Researcher: The target is type II secretion system protein N from Yersinia bercovieri: IKKMMLFSQKRFDDNSKDIVNVIDNNANYPIYTSEVRLVGILEHTDETKSIAILQSNGRQKSYFIHDEISDGTTIVKILTDKIILNKKGSYFLLRIL

The starting antibody Fv, numbered sequentially along each chain, is: VH: QVQLVQSGAEVKKPGSSVKVSCKASGGPLRRYAISWVRQAPGQGLEWMGWILPVYSDTNYAQKFQGRVIITADESSNTAYMELNSLKSEDTAVYYCAKGDIGVKGENLEIYFEALDIWGQGTMVTVSS VL: DIVLTQTPLSLPVSLGDQASISCRSSQSLLDSDGDNNLHWYLQKPGQSPKLLIYKASNRFSGVPDRFSGSGSGTDFTLKISRVEAEDLGVYFCSQNVGDNIFTFGAGTKLELK

The two are predicted to dock like this:
Amino acid sequence: IKKMMLFSQKRFDDNSKDIVNVIDNNANYPIYTSEVRLVGILEHTDETKSIAILQSNGRQKSYFIHDEISDGTTIVKILTDKIILNKKGSYFLLRIL
Amino acid sequence: QVQLVQSGAEVKKPGSSVKVSCKASGGPLRRYAISWVRQAPGQGLEWMGWILPVYSDTNYAQKFQGRVIITADESSNTAYMELNSLKSEDTAVYYCAKGDIGVKGENLEIYFEALDIWGQGTMVTVSS
Amino acid sequence: DIVLTQTPLSLPVSLGDQASISCRSSQSLLDSDGDNNLHWYLQKPGQSPKLLIYKASNRFSGVPDRFSGSGSGTDFTLKISRVEAEDLGVYFCSQNVGDNIFTFGAGTKLELK
């Protein structure tokens, strides 16, 4: 219950400070379907230095939190075995294969 | 599109140093490994070393160990190669090139993809 | 260090010919993920090298399908099915399998007869 309240709050621009958009790290978001595969995560104690490694067409590319992996799709969390993506306002899960 | 633009040609005297810059655009430098490769006139390609800017980790070819210093400045999105104690045989075109960062094996060891984007090259001439 | 040996060092051709360039490695370039870490570059006169083929057989973006790479382990080949004038220049093979230390072959100059 506590987790659900924390992750469902939103942040307003005006004088309302009681709503925060938080990402539920354990939510069952839909699986991100694409030709891109998550092949590795390099975790770092500084979250901004954690790296998600995605592969397509036999090449790997590295991405950091908030990086855009394709038009309209950004990384919002990098976790131990998965990443959470925001695709045009909707959250998706991509796990290490 | 990622692009790498290098500093201009330099003429140096033996015993001096040169520092070549490599400014990236179209992507943050932390996403890549940056290699330096040189080519003496009429000769092949010689790898000098790389930097992994996100962790400031470097690896130098044994031939250049102790003479080369590769650095990166994330705020200016620029990598640098400094070669000290210049000799006439250091006369060459110096290239920077990027490889994407990946992983290999069960232990997820850091691996660099093939050098897909190269700078335009910087001619360094060492003469008295 | 892993040594790459290219043959031939010079390859005279007529336009329209098929060309074949060999690269042999002193050690296997096959990694634990099953990739052959051998790459091919073309350097045209006065230009930077450009990536043609990565991981033995994959054409880089924008590379014409007349270029093909093959081989595994220690023996690799680059083929050009019909040489065009824009293909002239020096071809280098390269590897980076061990500790991401890059080495290059000596180059093969593709030139008109």

Modeller: All structures and binding effects discussed here are computed, not measured.

Researcher: What happens with VH Y55R and E113W?

Modeller: VH Tyr55 rests against target His44, Lys49 and Ile51 and hydrogen-bonds to the Lys49 backbone. VH Glu113 touches target Arg59 and bonds to the Gln60 backbone. The mutant is predicted to bind far worse. No reliable complex emerges, so the cause is unclear.

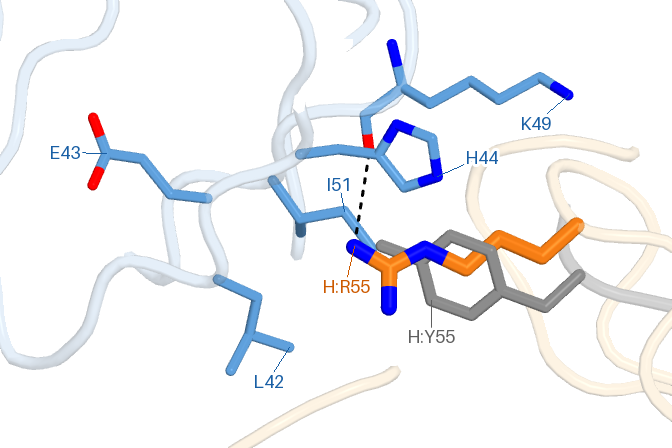
VH Y55R near target His44, Lys49 and Ile51, with the old side chain gray, the new orange and target residues blue. Only one of the repeated predictions is pictured each time, with dashes for its possible hydrogen bonds; the text goes by what most predictions agree on, which may be fewer bonds.

Researcher: And VH R31S with D116E?

Modeller: VH Arg31 contacts target Ser62 and forms a salt bridge with Asp67; VH Asp116 pairs with target Arg59. This is a predicted loss. VH Glu116 keeps its bridge, but VH Ser31 retains only a backbone hydrogen bond. VH Arg30 and Asp100 also lose salt bridges, which may contribute.

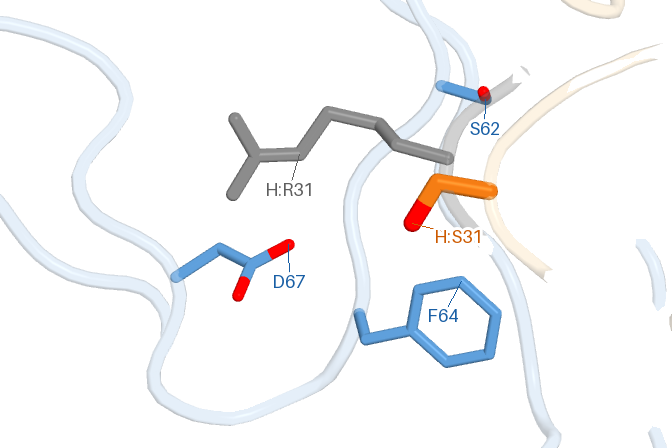
VH R31S beside target Ser62, Phe64 and Asp67.

Researcher: What about VH R31H with VL Y54W?

Modeller: These replace the same arginine and a framework tyrosine lying against target Arg59. The mutant is expected to be a stronger binder and becomes the parent sequence. VH His31 keeps the backbone bond to target Ser62 and meets Phe64, while VL Trp54 covers target Gly58 and Arg59. The added ring packing may outweigh the lost salt bridge.

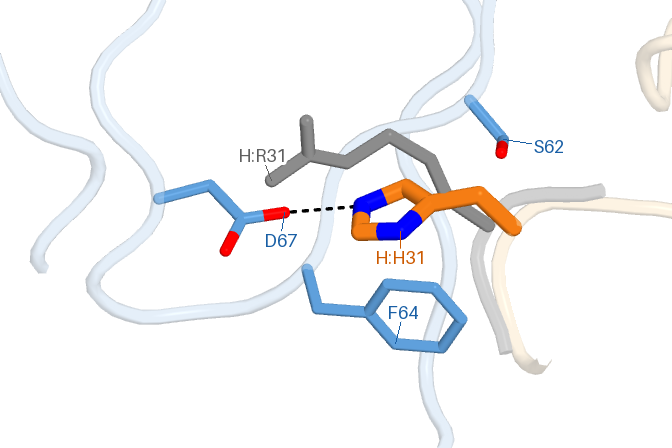
VH R31H beside target Ser62, Phe64 and Asp67.

Researcher: How do VH D57I and D100Y fare?

Modeller: VH Asp57 grazes target Ile1, and VH Asp100 pairs with target Arg59. The mutant is predicted to bind worse. The isoleucine reaches target Phe7 and the tyrosine Lys61, but this packing apparently cannot replace the charge pair.

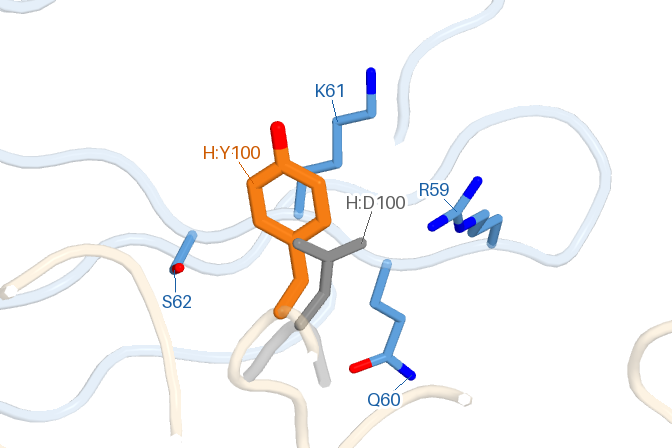
VH D100Y near target Arg59 and Lys61.

Researcher: And VH I110Y with VL W54I?

Modeller: VH Ile110 touches target Ile1 and Leu42; VL Trp54 covers target Gly58 and Arg59. A weaker binder is expected. The replacements keep only Leu42 and Arg59, respectively, suggesting a poorer fit.

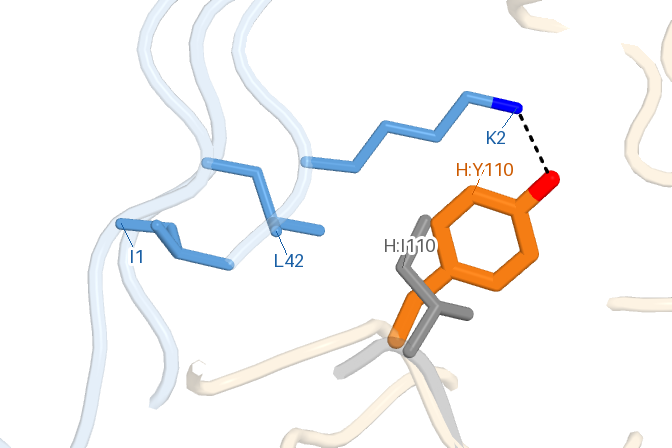
VH I110Y near target Ile1, Lys2 and Leu42.

Researcher: What do VH Y55F and V103I do?

Modeller: VH Tyr55 bonds to the target Lys49 backbone, and VH Val103 nestles among target Val39, Leu42 and Ile53. The predicted loss is large. Phenylalanine, lacking the hydroxyl, loses that bond and touches target Met4 and Ile51. Isoleucine keeps a backbone bond to target Gln60 but packs against Ile53 alone. Either substitution could be responsible, conservative as both look.

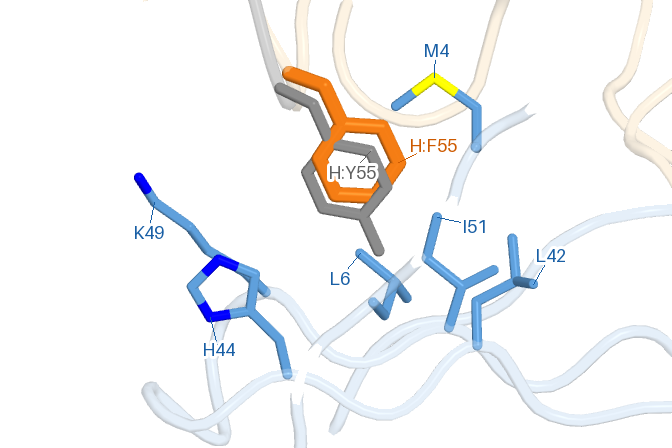
VH Y55F near target Met4, His44, Lys49 and Ile51.

Researcher: What about VH H31V and V54R?

Modeller: VH His31 contacts target Ser62 and Phe64, and VH Val54 sits against target Lys49 and Phe64. This is expected to be a much weaker binder. Its placement is uncertain, though arginine might be repelled by Lys49.

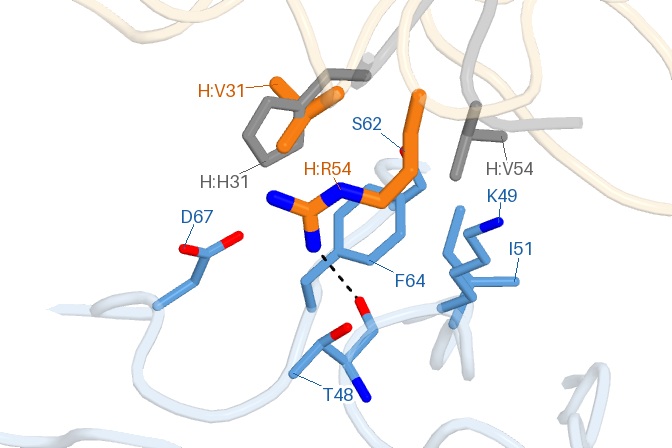
VH H31V and V54R near target Lys49, Ser62 and Phe64.

Researcher: And VH Y55I, V103Q and L108F?

Modeller: VH Tyr55 and Val103 hold the patches around target Ile51 and Ile53, while VH Leu108 only brushes the target near Gly40. Binding is predicted to be far worse, with no dependable arrangement to inspect. Losing the ring and putting a polar amide among hydrophobic residues are both plausible causes.

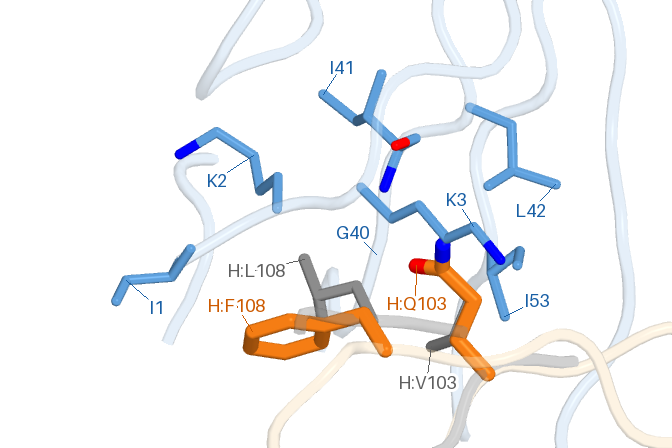
VH V103Q and L108F near target Gly40, Leu42 and Ile53.

Researcher: How about VH Y55W with L108Q?

Modeller: Again, the tyrosine touches target His44, Lys49 and Ile51, and the leucine makes little contact. This is a predicted gain, and both substitutions enter the parent sequence. VH Trp55 spans target Leu42, His44 and Ile51 and still bonds to the Lys49 backbone; like tyrosine, it combines a ring with a hydrogen-bond donor. VH Gln108 meets target Gly40 and Ile96. Together they seem to outweigh contacts lost at target Gly58, Arg59 and Gln60.

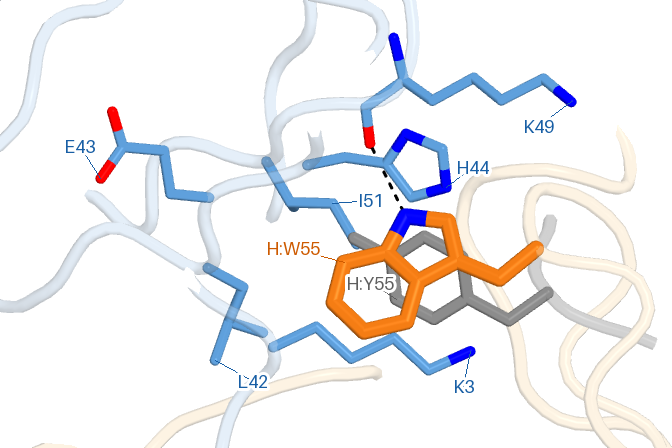
VH Y55W near target Leu42, His44, Lys49 and Ile51.

Researcher: What follows from VH I110P and VL N37L?

Modeller: VH Ile110 touches target Leu42, whereas VL Asn37 has no lasting contact. Predicted binding is about the same, so the parent sequence stays. Proline still meets Leu42, which may suffice, although VH Trp55 slips off target Ile51.

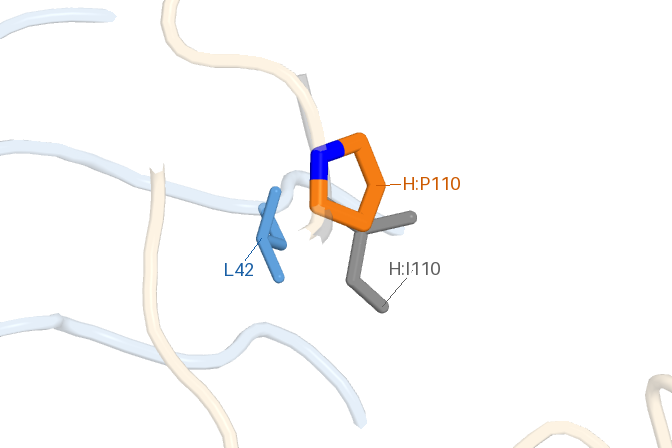
VH I110P beside target Leu42.

Researcher: And VH Y111R with VL W54Y?

Modeller: Neither old residue consistently touches the target in this parent sequence. Little change is predicted, and neither substitution is kept. The replacements make no stable contact either, which probably explains it.

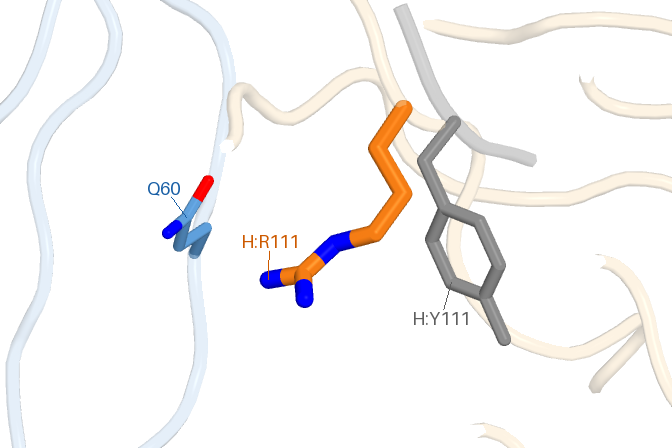
VH Y111R with target Gln60.

Researcher: What about VH H31L, W55Y and I101M?

Modeller: VH His31 hydrogen-bonds to target Ser62, VH Trp55 to the target Lys49 backbone, and VH Ile101 leans on target Ile51. A much weaker binder is expected. The antibody shifts: leucine packs without the hydrogen bonds, tyrosine touches only target Leu42, and methionine reaches target Leu42 and Ser62. VH Val54 also loses its packing. Since tyrosine fits in earlier designs, the combination may be what disturbs the interface.

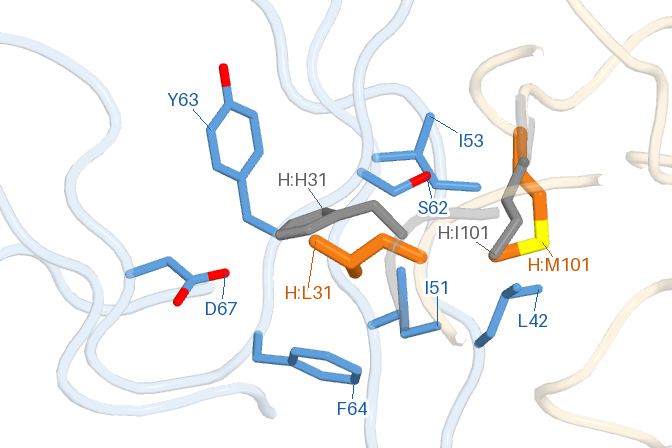
VH H31L and I101M near target Leu42, Ile51, Ser62 and Phe64.

Researcher: How do VL W54Y and F60D fare?

Modeller: Neither position maintains a target contact. Binding is predicted to be essentially unchanged, and the parent sequence stands. The new residues also stay disengaged, suggesting these positions now matter little.

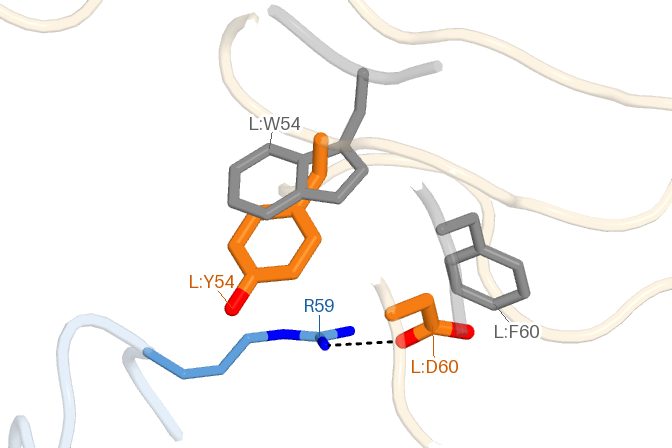
VL W54Y and F60D with target Arg59.

Researcher: And VH W55D, D100Q and I101T?

Modeller: VH Trp55 and Ile101 both touch target Ile51, and VH Asp100 pairs with target Arg59. The result is a large predicted loss. There is no trustworthy complex, but giving up hydrophobic surface and a charge pair together is a likely reason.

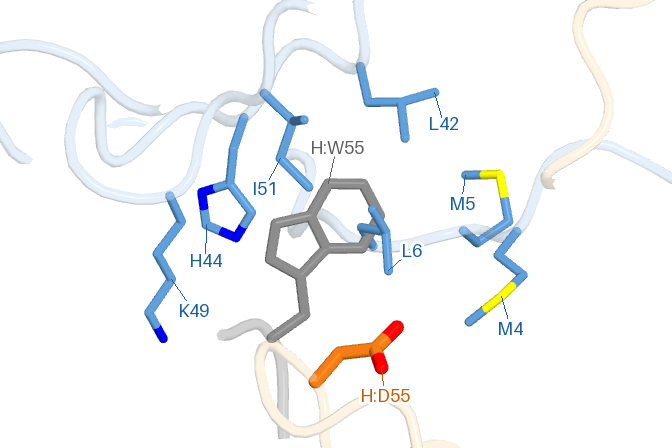
VH W55D near target Leu42, His44, Lys49 and Ile51.

Researcher: What do VH G102M, N107D and I110M do?

Modeller: VH Gly102 skims target Leu42, Ile53 and Gln60, VH Asn107 has no regular partner, and VH Ile110 touches target Leu42. The mutant is predicted to bind better and becomes the parent sequence. VH Met102 lies against target Gln60, VH Met110 keeps Leu42, and VH Asp107 remains free. VH Glu113 gains a salt bridge to target Arg59, while VH His31 loses one bond to target Ser62. The new packing and bridge may explain the gain, though no substitution is isolated.

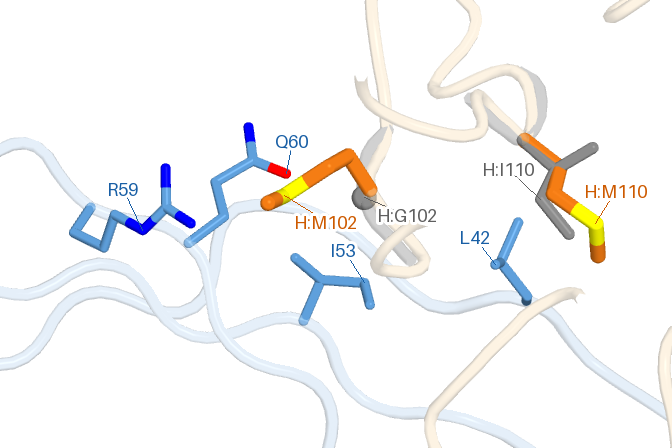
VH G102M and I110M near target Leu42, Ile53, Arg59 and Gln60.

Researcher: And VH R30Y with M102N?

Modeller: VH Arg30 rests on target Phe64, and VH Met102 on target Gln60. This is a predicted loss. Both replacements keep those partners, and asparagine adds a hydrogen bond. However, VH His31 trades its bonds to target Ser62 for one to Asp67, and VH Trp55 leaves target Ile51, so the cost may be indirect.

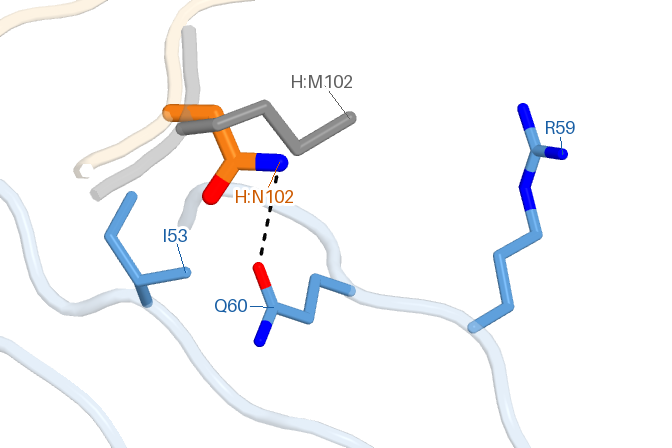
VH M102N near target Ile53, Arg59 and Gln60.

Researcher: Which design comes out best overall?

Modeller: It carries VH R31H, Y55W, G102M, N107D, L108Q and I110M with VL Y54W, and is predicted to bind far better than the start: VH: QVQLVQSGAEVKKPGSSVKVSCKASGGPLRHYAISWVRQAPGQGLEWMGWILPVWSDTNYAQKFQGRVIITADESSNTAYMELNSLKSEDTAVYYCAKGDIMVKGEDQEMYFEALDIWGQGTMVTVSS VL: DIVLTQTPLSLPVSLGDQASISCRSSQSLLDSDGDNNLHWYLQKPGQSPKLLIWKASNRFSGVPDRFSGSGSGTDFTLKISRVEAEDLGVYFCSQNVGDNIFTFGAGTKLELK

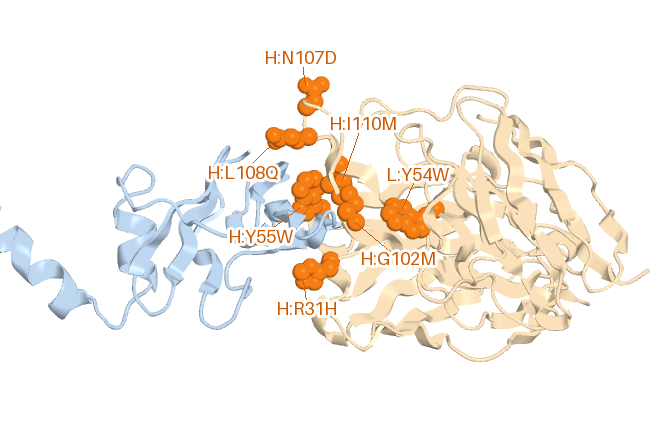
The final complex, with the target pale blue, the binder pale orange and changed side chains as orange spheres.

Researcher: What does this target want from a binder?

Modeller: The predictions favor a VH-led interface over the target's hydrophobic strand residues. That means an aromatic hydrogen-bond donor at VH 55, tryptophan in the best design, to cover target Leu42 and Ile51 and reach the Lys49 backbone. It also means compact hydrophobic side chains at VH 54, 101 and 103.

Around that core, they favor VH His31 against target Ser62 and Phe64, acidic residues at VH 100 and 113 facing target Arg59, and packing from VH Met102, Gln108 and Met110. VH 111 and VL 37, 54 and 60 appear tolerant when they lack contacts.

They argue against removing the ring or donor at VH 55, replacing VH Val103, putting aliphatic residues at VH 31 or arginine at VH 54, and neutralizing VH Asp100. Every mutant combines substitutions, so each of these preferences remains an inference.